Scientist: Which surface of the target does this binder cover? The target is phosphoesterase HXTX from Halobacteriales, and the binder is a 75-residue miniprotein.

Target sequence: MVAKRLATDDHPASVVEARAREVLADQPAVAVRITGVDWFAEPTSGTAPVVYLAVESPGLHDLHRTLCDAFHTVPRLEGEEYTPHVTVARGGDRASGRRLLDRDIEPIEWVVDELAFYDAARVVESGRVSLG

Starting binder: ETHIEYFKKNLGGYYFIIVKIPEKVLDEQIKLYKESGFDDEDIKKIAESKAKTEKELKKKLEKQLIIMDIIDQNQ

Predicted complex (target, then binder):
Amino acid sequence: MVAKRLATDDHPASVVEARAREVLADQPAVAVRITGVDWFAEPTSGTAPVVYLAVESPGLHDLHRTLCDAFHTVPRLEGEEYTPHVTVARGGDRASGRRLLDRDIEPIEWVVDELAFYDAARVVESGRVSLG
Amino acid sequence: ETHIEYFKKNLGGYYFIIVKIPEKVLDEQIKLYKESGFDDEDIKKIAESKAKTEKELKKKLEKQLIIMDIIDQNQ
Repeated sequence: MVAKRLATDDHPASVVEARAREVLADQPAVAVRITGVDWFAEPTSGTAPVVYLAVESPGLHDLHRTLCDAFHTVPRLEGEEYTPHVTVARGGDRASGRRLLDRDIEPIEWVVDELAFYDAARVVESGRVSLG
Repeated sequence: ETHIEYFKKNLGGYYFIIVKIPEKVLDEQIKLYKESGFDDEDIKKIAESKAKTEKELKKKLEKQLIIMDIIDQNQ
């Protein structure tokens, strides 16, 4: 589940990570709850819909906002438009997607006390940072 | 175009802060993916791979699902 995108255009990845660690040093652990199945009906890519597990977390929204204060906010994807989610599938026919939307999901709750950095160029997790 | 090809082409200039999901959420994610009828080539290759244990197979699937999740931020 993505908490924030970080651009590395102007700074090396190590510098961006170090700054993110400074921003996150004072952040509390956050409670997260999976509440159901939802979808993005009109994604910007050529495959629709995107079916996902819906997330409720006021703490994650606050964490995201704090990161937006320190780093560039991507228009329409981040800031007030930020929608935390866990992707299940994209594409397929709309009838199959609609059937998934009708699924009852037993609520799953946990506390996030650690975040990971993900290096998109290398397609790997590159580090971790504790919360709380 | 596969999700990995799209990811490297369009998102390779980014670093991401992610929340690692607990195993119980991953199990639900995989279950719903299988029921979706959607067939990702990279996930299919992982499912057909010579995974030695169920834990090893699940870790490979988790890595691919993280890529899909990051791609969806680009809507």

Colleague: It covers several target strands and their neighbouring loops. The binder's strand pairs with target segments M1 to T8 and A116 to A120, while its helices lie against target V86 to R90, W110 and V123. All structures and binding effects here are model predictions, so experiments might show something different. Each step is compared with the parent, the best design so far.

Scientist: What happens to binding with Y to A at position 15?

Colleague: It likely stays put, so the parent remains. On the binder's strand, tyrosine rests against target L6, A13 and F117 and hydrogen-bonds to E17 and S126. Alanine keeps only the backbone bond to target L6, suggesting that this large side chain adds little overall.

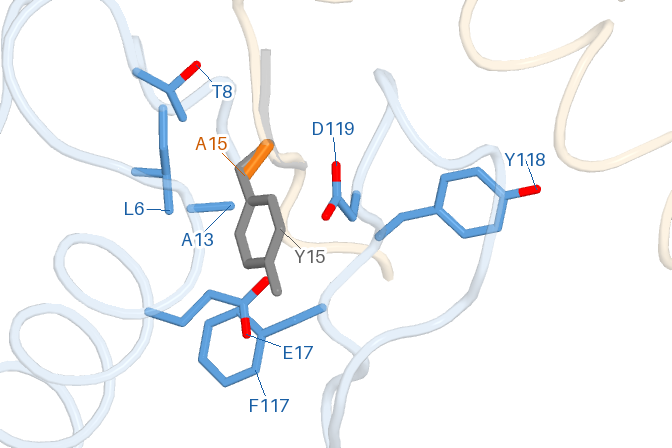
Y to A at position 15, with the old side chain gray, the new one orange, and target residues including L6, E17 and F117 blue. Each close-up shows one of several predicted models, with close polar atoms joined by dashes; some don't hold up in repeat predictions, and the text doesn't count them.

Scientist: Would K to Q at position 8, with Y to F at position 15, make a stronger or weaker candidate?

Colleague: Neither; it seems equivalent in the predictions, and the parent stays. In the first helix, glutamine keeps lysine's contact with target V123 and adds a hydrogen bond to the A121 backbone. Phenylalanine still touches target L6 and A13 but loses the hydroxyl's bonds, which again look dispensable.

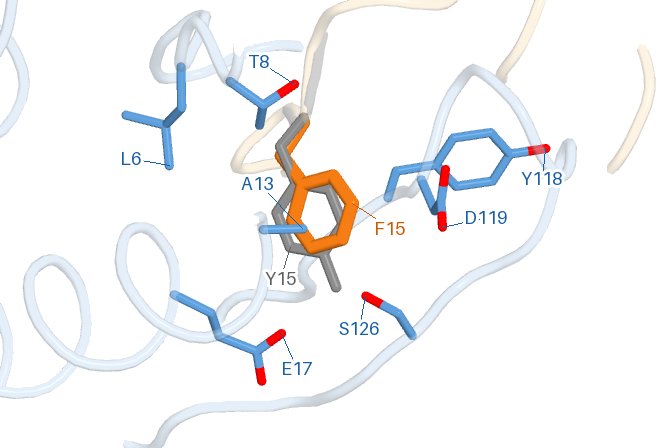
Y to F at position 15, beside target L6, A13, E17 and S126.

Scientist: What is expected from G to W at position 13, with Q to N at position 75?

Colleague: Binding is likely comparable to the parent's, and neither is kept. Glycine, just before the binder's strand, hydrogen-bonds to target T8, whereas tryptophan only grazes L6 and A7. At the binder's tail, asparagine exchanges contact with target P43 for contact and a backbone hydrogen bond with T44.

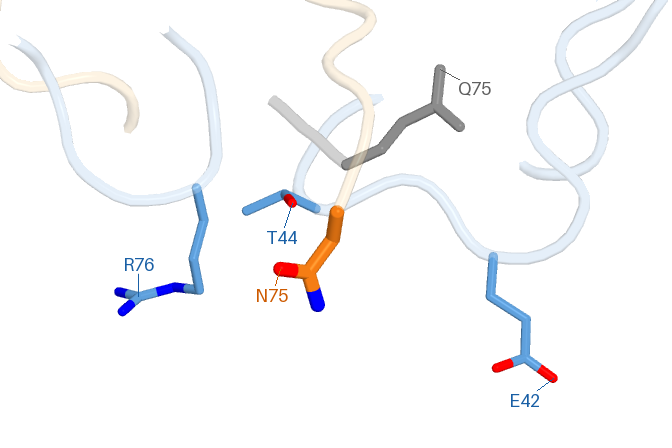
Q to N at position 75, with the old binder overlaid on the new pose, near target E42, T44 and R76.

Scientist: Is I to L at position 4, with Q to I at position 29, beneficial, detrimental or neutral?

Colleague: Beneficial, by prediction, and this becomes the parent. Leucine in the first helix reaches target V123, where isoleucine has no lasting contact. In the second helix, position 29 gives up target V86 and a hydrogen bond to the T87 backbone to settle against L53 and V88. A nonpolar side chain plausibly suits that hydrophobic patch, though either substitution could be responsible.

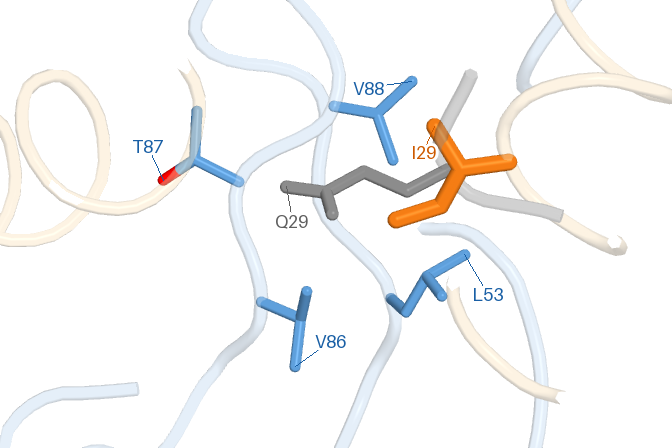
Q to I at position 29, among target L53, V86, T87 and V88.

Scientist: Is binding better after Y to A at position 15 together with D to T at position 39?

Colleague: Better, yes, as modelled, and both carry forward. Alanine again keeps just the backbone bond to target L6. In a binder loop, aspartate 39 sits near the similarly charged target D93, while neutral threonine touches S96. Relief of repulsion is a reasonable inference, since the alanine alone makes little difference, although that comparison uses an earlier parent.

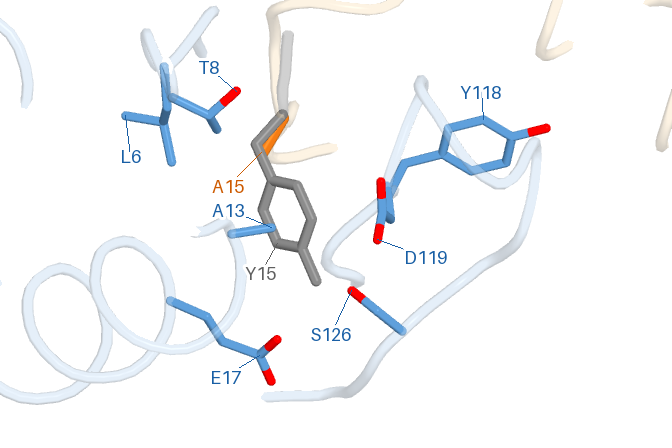
Y to A at position 15, near target L6, A13, E17 and D119.

Scientist: Tighter or looser after Y to T at position 6 and D to P at position 69?

Colleague: Much looser, the predictions say, so the parent stands. Position 6, in the first helix, loses only a faint contact with target S45. In the fourth helix, aspartate 69 hydrogen-bonds to the target's M1 and T87 backbones and the T87 side chain. Proline touches T87 without those bonds and may also distort the helix, making it the likelier cause.

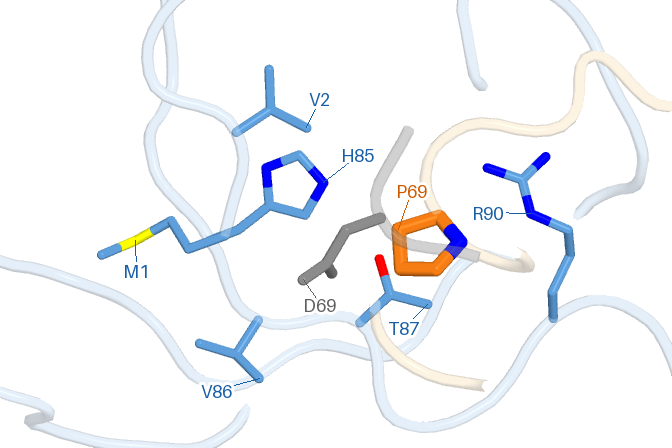
D to P at position 69, beside target M1, V2 and T87.

Scientist: What happens with I to V at position 17 and K to H at position 24?

Colleague: Predicted binding goes down, and both are dropped. On the binder's strand, valine keeps isoleucine's target partners, including L6, L67, L115 and F117, but may fill that hydrophobic space less fully. In the second helix, lysine lies against target I108 and bonds to the E109 backbone, while histidine merely skims them. Either change could matter.

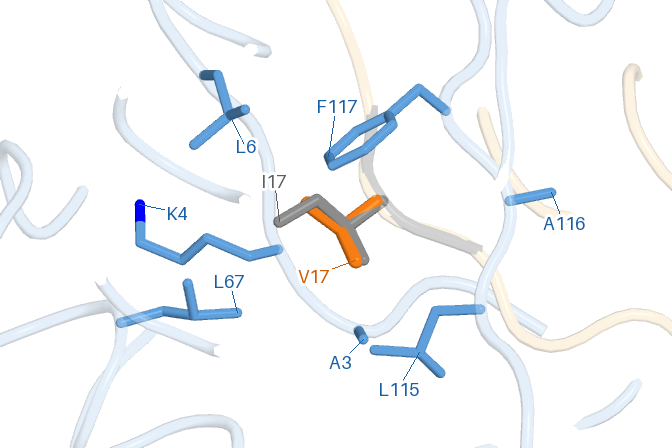
I to V at position 17, among target L6, L67, L115 and F117.

Scientist: Would F to Y at position 7, with E to D at position 35, be stronger or weaker?

Colleague: Weaker, it seems from the model, so neither is kept. Phenylalanine in the first helix meets target Y118, A120 and V123; tyrosine loses Y118. In the second helix, aspartate still touches target R103 but lacks glutamate's salt bridge. The added hydroxyl may fit poorly, or the shorter acid may lack reach.

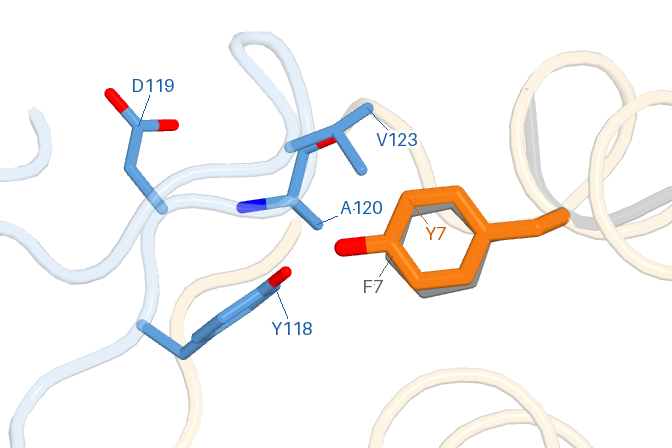
F to Y at position 7, beside target Y118, A120 and V123.

Scientist: How should T to V at position 39, with D to L at position 40, compare with the parent?

Colleague: Binding is expected to be impaired, and the parent remains. Valine loses threonine's contact with target S96. Leucine, in the third helix, keeps target A89 but loses aspartate's hydrogen bond to the R90 backbone. This corner may prefer polar side chains, even though binder F38 gains contacts.

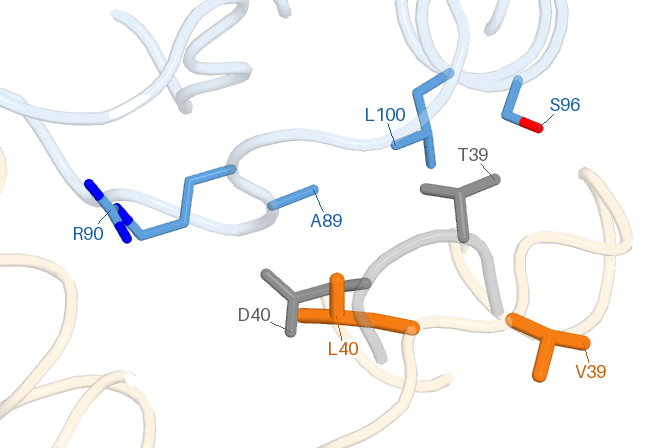
T to V at position 39 and D to L at position 40, near target A89, R90 and S96.

Scientist: Which label fits Q to A at position 73: beneficial, detrimental or neutral?

Colleague: Beneficial in the predictions, giving a new parent. This fourth-helix position keeps its contact with target V2 and loses a hydrogen bond to E78. Elsewhere, binder L32 gains target V37 and L100, while some other contacts disappear. Alanine favors helices and may sit more easily beside a nonpolar valine, but the local contacts alone don't explain the gain.

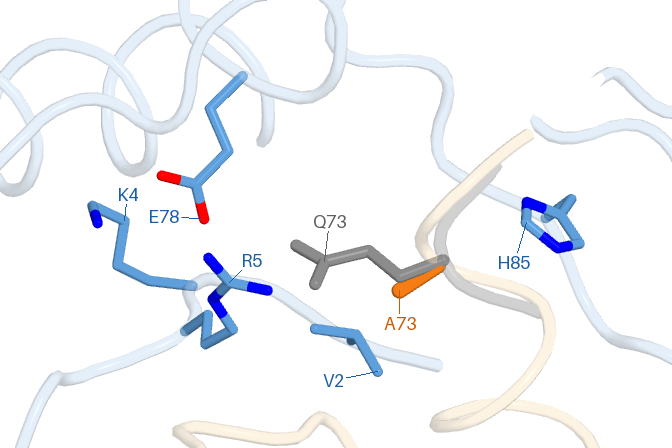
Q to A at position 73, near target V2, R5 and E78.

Scientist: Is binding better after L to Y at position 65, or not?

Colleague: No, it is predicted to be far worse, so leucine stays. From the fourth helix, leucine only brushes target T87 and V88, while tyrosine makes fuller contact with V88. Binder I17 also loses packing against target K4. These small shifts hardly explain so large a drop; perhaps the bulky ring disturbs the binder's own packing.

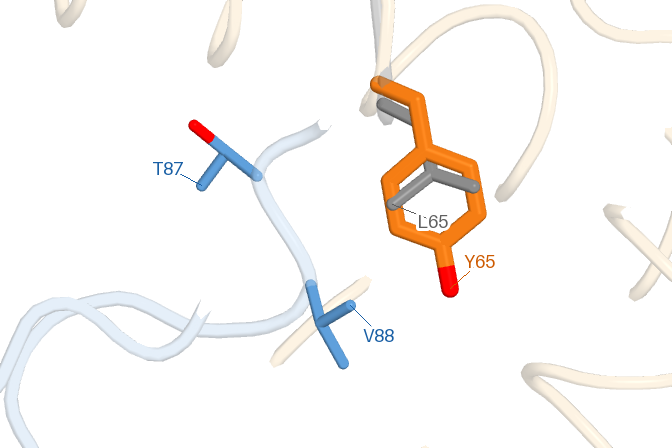
L to Y at position 65, beside target T87 and V88.

Scientist: Tighter or looser with E to W at position 35 and D to S at position 72?

Colleague: Looser, as computed, and neither carries forward. Tryptophan lies against target R99 and R103 but forfeits the salt bridge to R103. In the fourth helix, serine hydrogen-bonds to target T87 and R90, yet loses aspartate's V50 contact and R90 salt bridge. Both substitutions remove an acid facing an arginine, so lost charge pairing is a plausible cause.

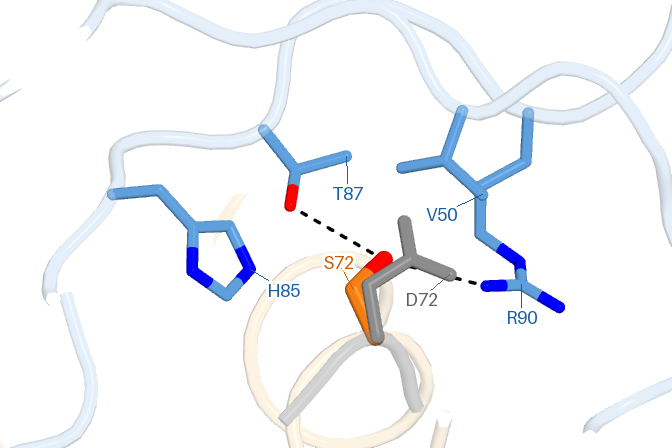
D to S at position 72, among target V50, H85, T87 and R90.

Scientist: What happens to binding with Y to L at position 33 and I to S at position 46?

Colleague: It is expected to fall sharply, so the parent holds. In the second helix, leucine keeps target V88 and adds L100, but cannot make tyrosine's hydrogen bond to the V88 backbone. Isoleucine 46, in the third helix, scarcely reaches target V88, and serine has no stable contact. The lost bond, a weakened binder core, or both could be responsible.

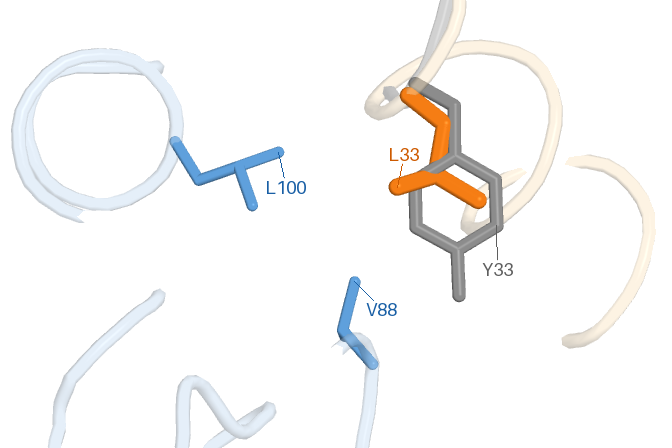
Y to L at position 33, beside target V88 and L100.

Scientist: Is the candidate stronger or weaker with I to A at position 18 and Q to R at position 75?

Colleague: Far weaker, it appears from the predictions, and it is set aside. Alanine preserves the strand's backbone bond to target A116 and contact with Y118, but loses isoleucine's packing against V2 and A116. Position 75 hardly engages the target either way, so the lost hydrophobic bulk is the likelier explanation.

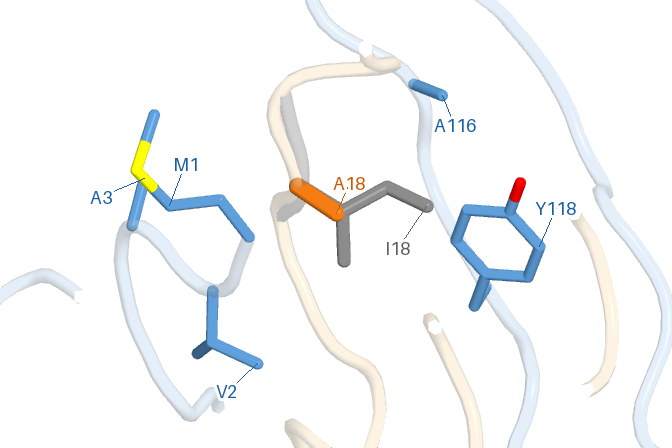
I to A at position 18, among target V2, A116 and Y118.

Scientist: What is the expected outcome of H to W at position 3 with G to W at position 13?

Colleague: Likely impaired relative to the parent, which stays. Histidine in the first helix touches and hydrogen-bonds to target R90, while tryptophan finds no consistent partner. Position 13 keeps its backbone bond to target T8 and adds another. Tryptophan is tolerated there in an earlier step, which points toward position 3 without isolating it.

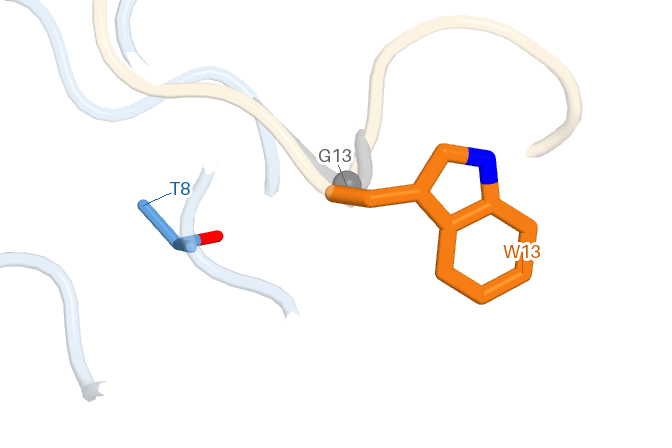
G to W at position 13, beside target T8.

Scientist: Beneficial, detrimental or neutral for I to V at position 67?

Colleague: Detrimental, by prediction, so isoleucine remains. From the fourth helix it lightly touches target Y118 and V123, whereas valine grazes only Y118. Binder I18 also loses its contact with target Y118. The longer side chain might support neighbouring residues, but its direct contacts explain little.

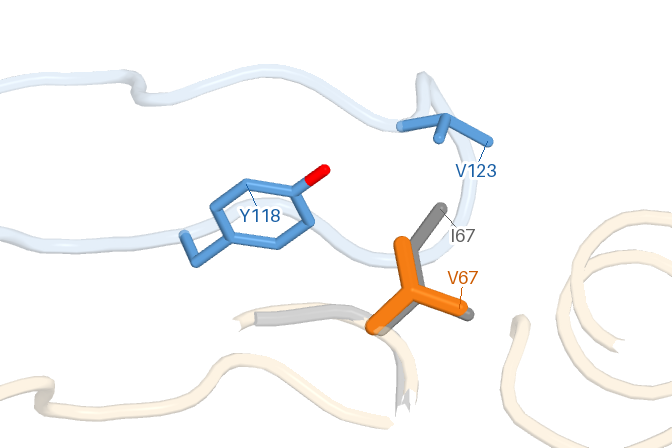
I to V at position 67, near target Y118 and V123.

Scientist: Which design is best overall?

Colleague: The one combining I to L at position 4, Y to A at position 15, Q to I at position 29, D to T at position 39 and Q to A at position 73. It is predicted to bind far better than the start, with a confidently modelled interface.

Final binder: ETHLEYFKKNLGGYAFIIVKIPEKVLDEIIKLYKESGFTDEDIKKIAESKAKTEKELKKKLEKQLIIMDIIDANQ

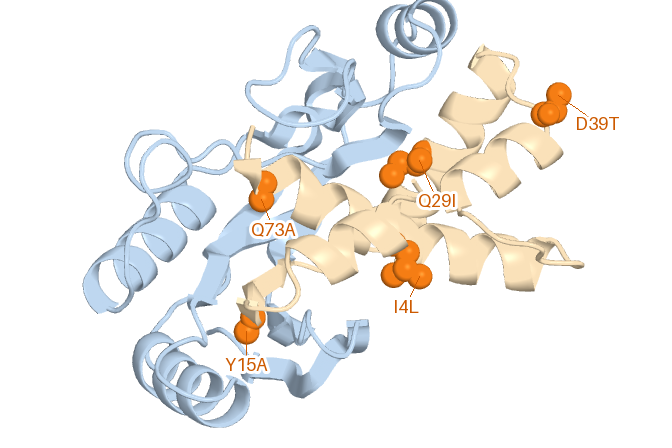
The final complex, with the target pale blue, the binder pale orange and side chains that differ from the start as orange spheres.

Scientist: So what does this target want from a binder?

Colleague: The predictions favor a backbone-paired strand with full-sized hydrophobic side chains: binder I17 facing target L67, L115 and F117, and binder I18 against target V2 and A116. Alanine suffices at binder position 15 and is preferred to glutamine at 73. On the helices, they favor binder F7 against target Y118 and nonpolar I29 against target L53 and V88.

Around these, they favor specific polar partners. Binder D69 bonds to target M1 and T87, binder Y33 and K24 reach the target backbone, and binder H3 meets target R90. The binder's acids E35 and D72 pair with target R103 and R90, while position 39 seems best neutral and polar. Most of these preferences come from paired substitutions, so they remain inferences.

The predictions argue against proline at binder position 69, tyrosine at 65, removing those acids, and trimming the isoleucines at 17, 18, 46 or 67, even where a side chain scarcely meets the target.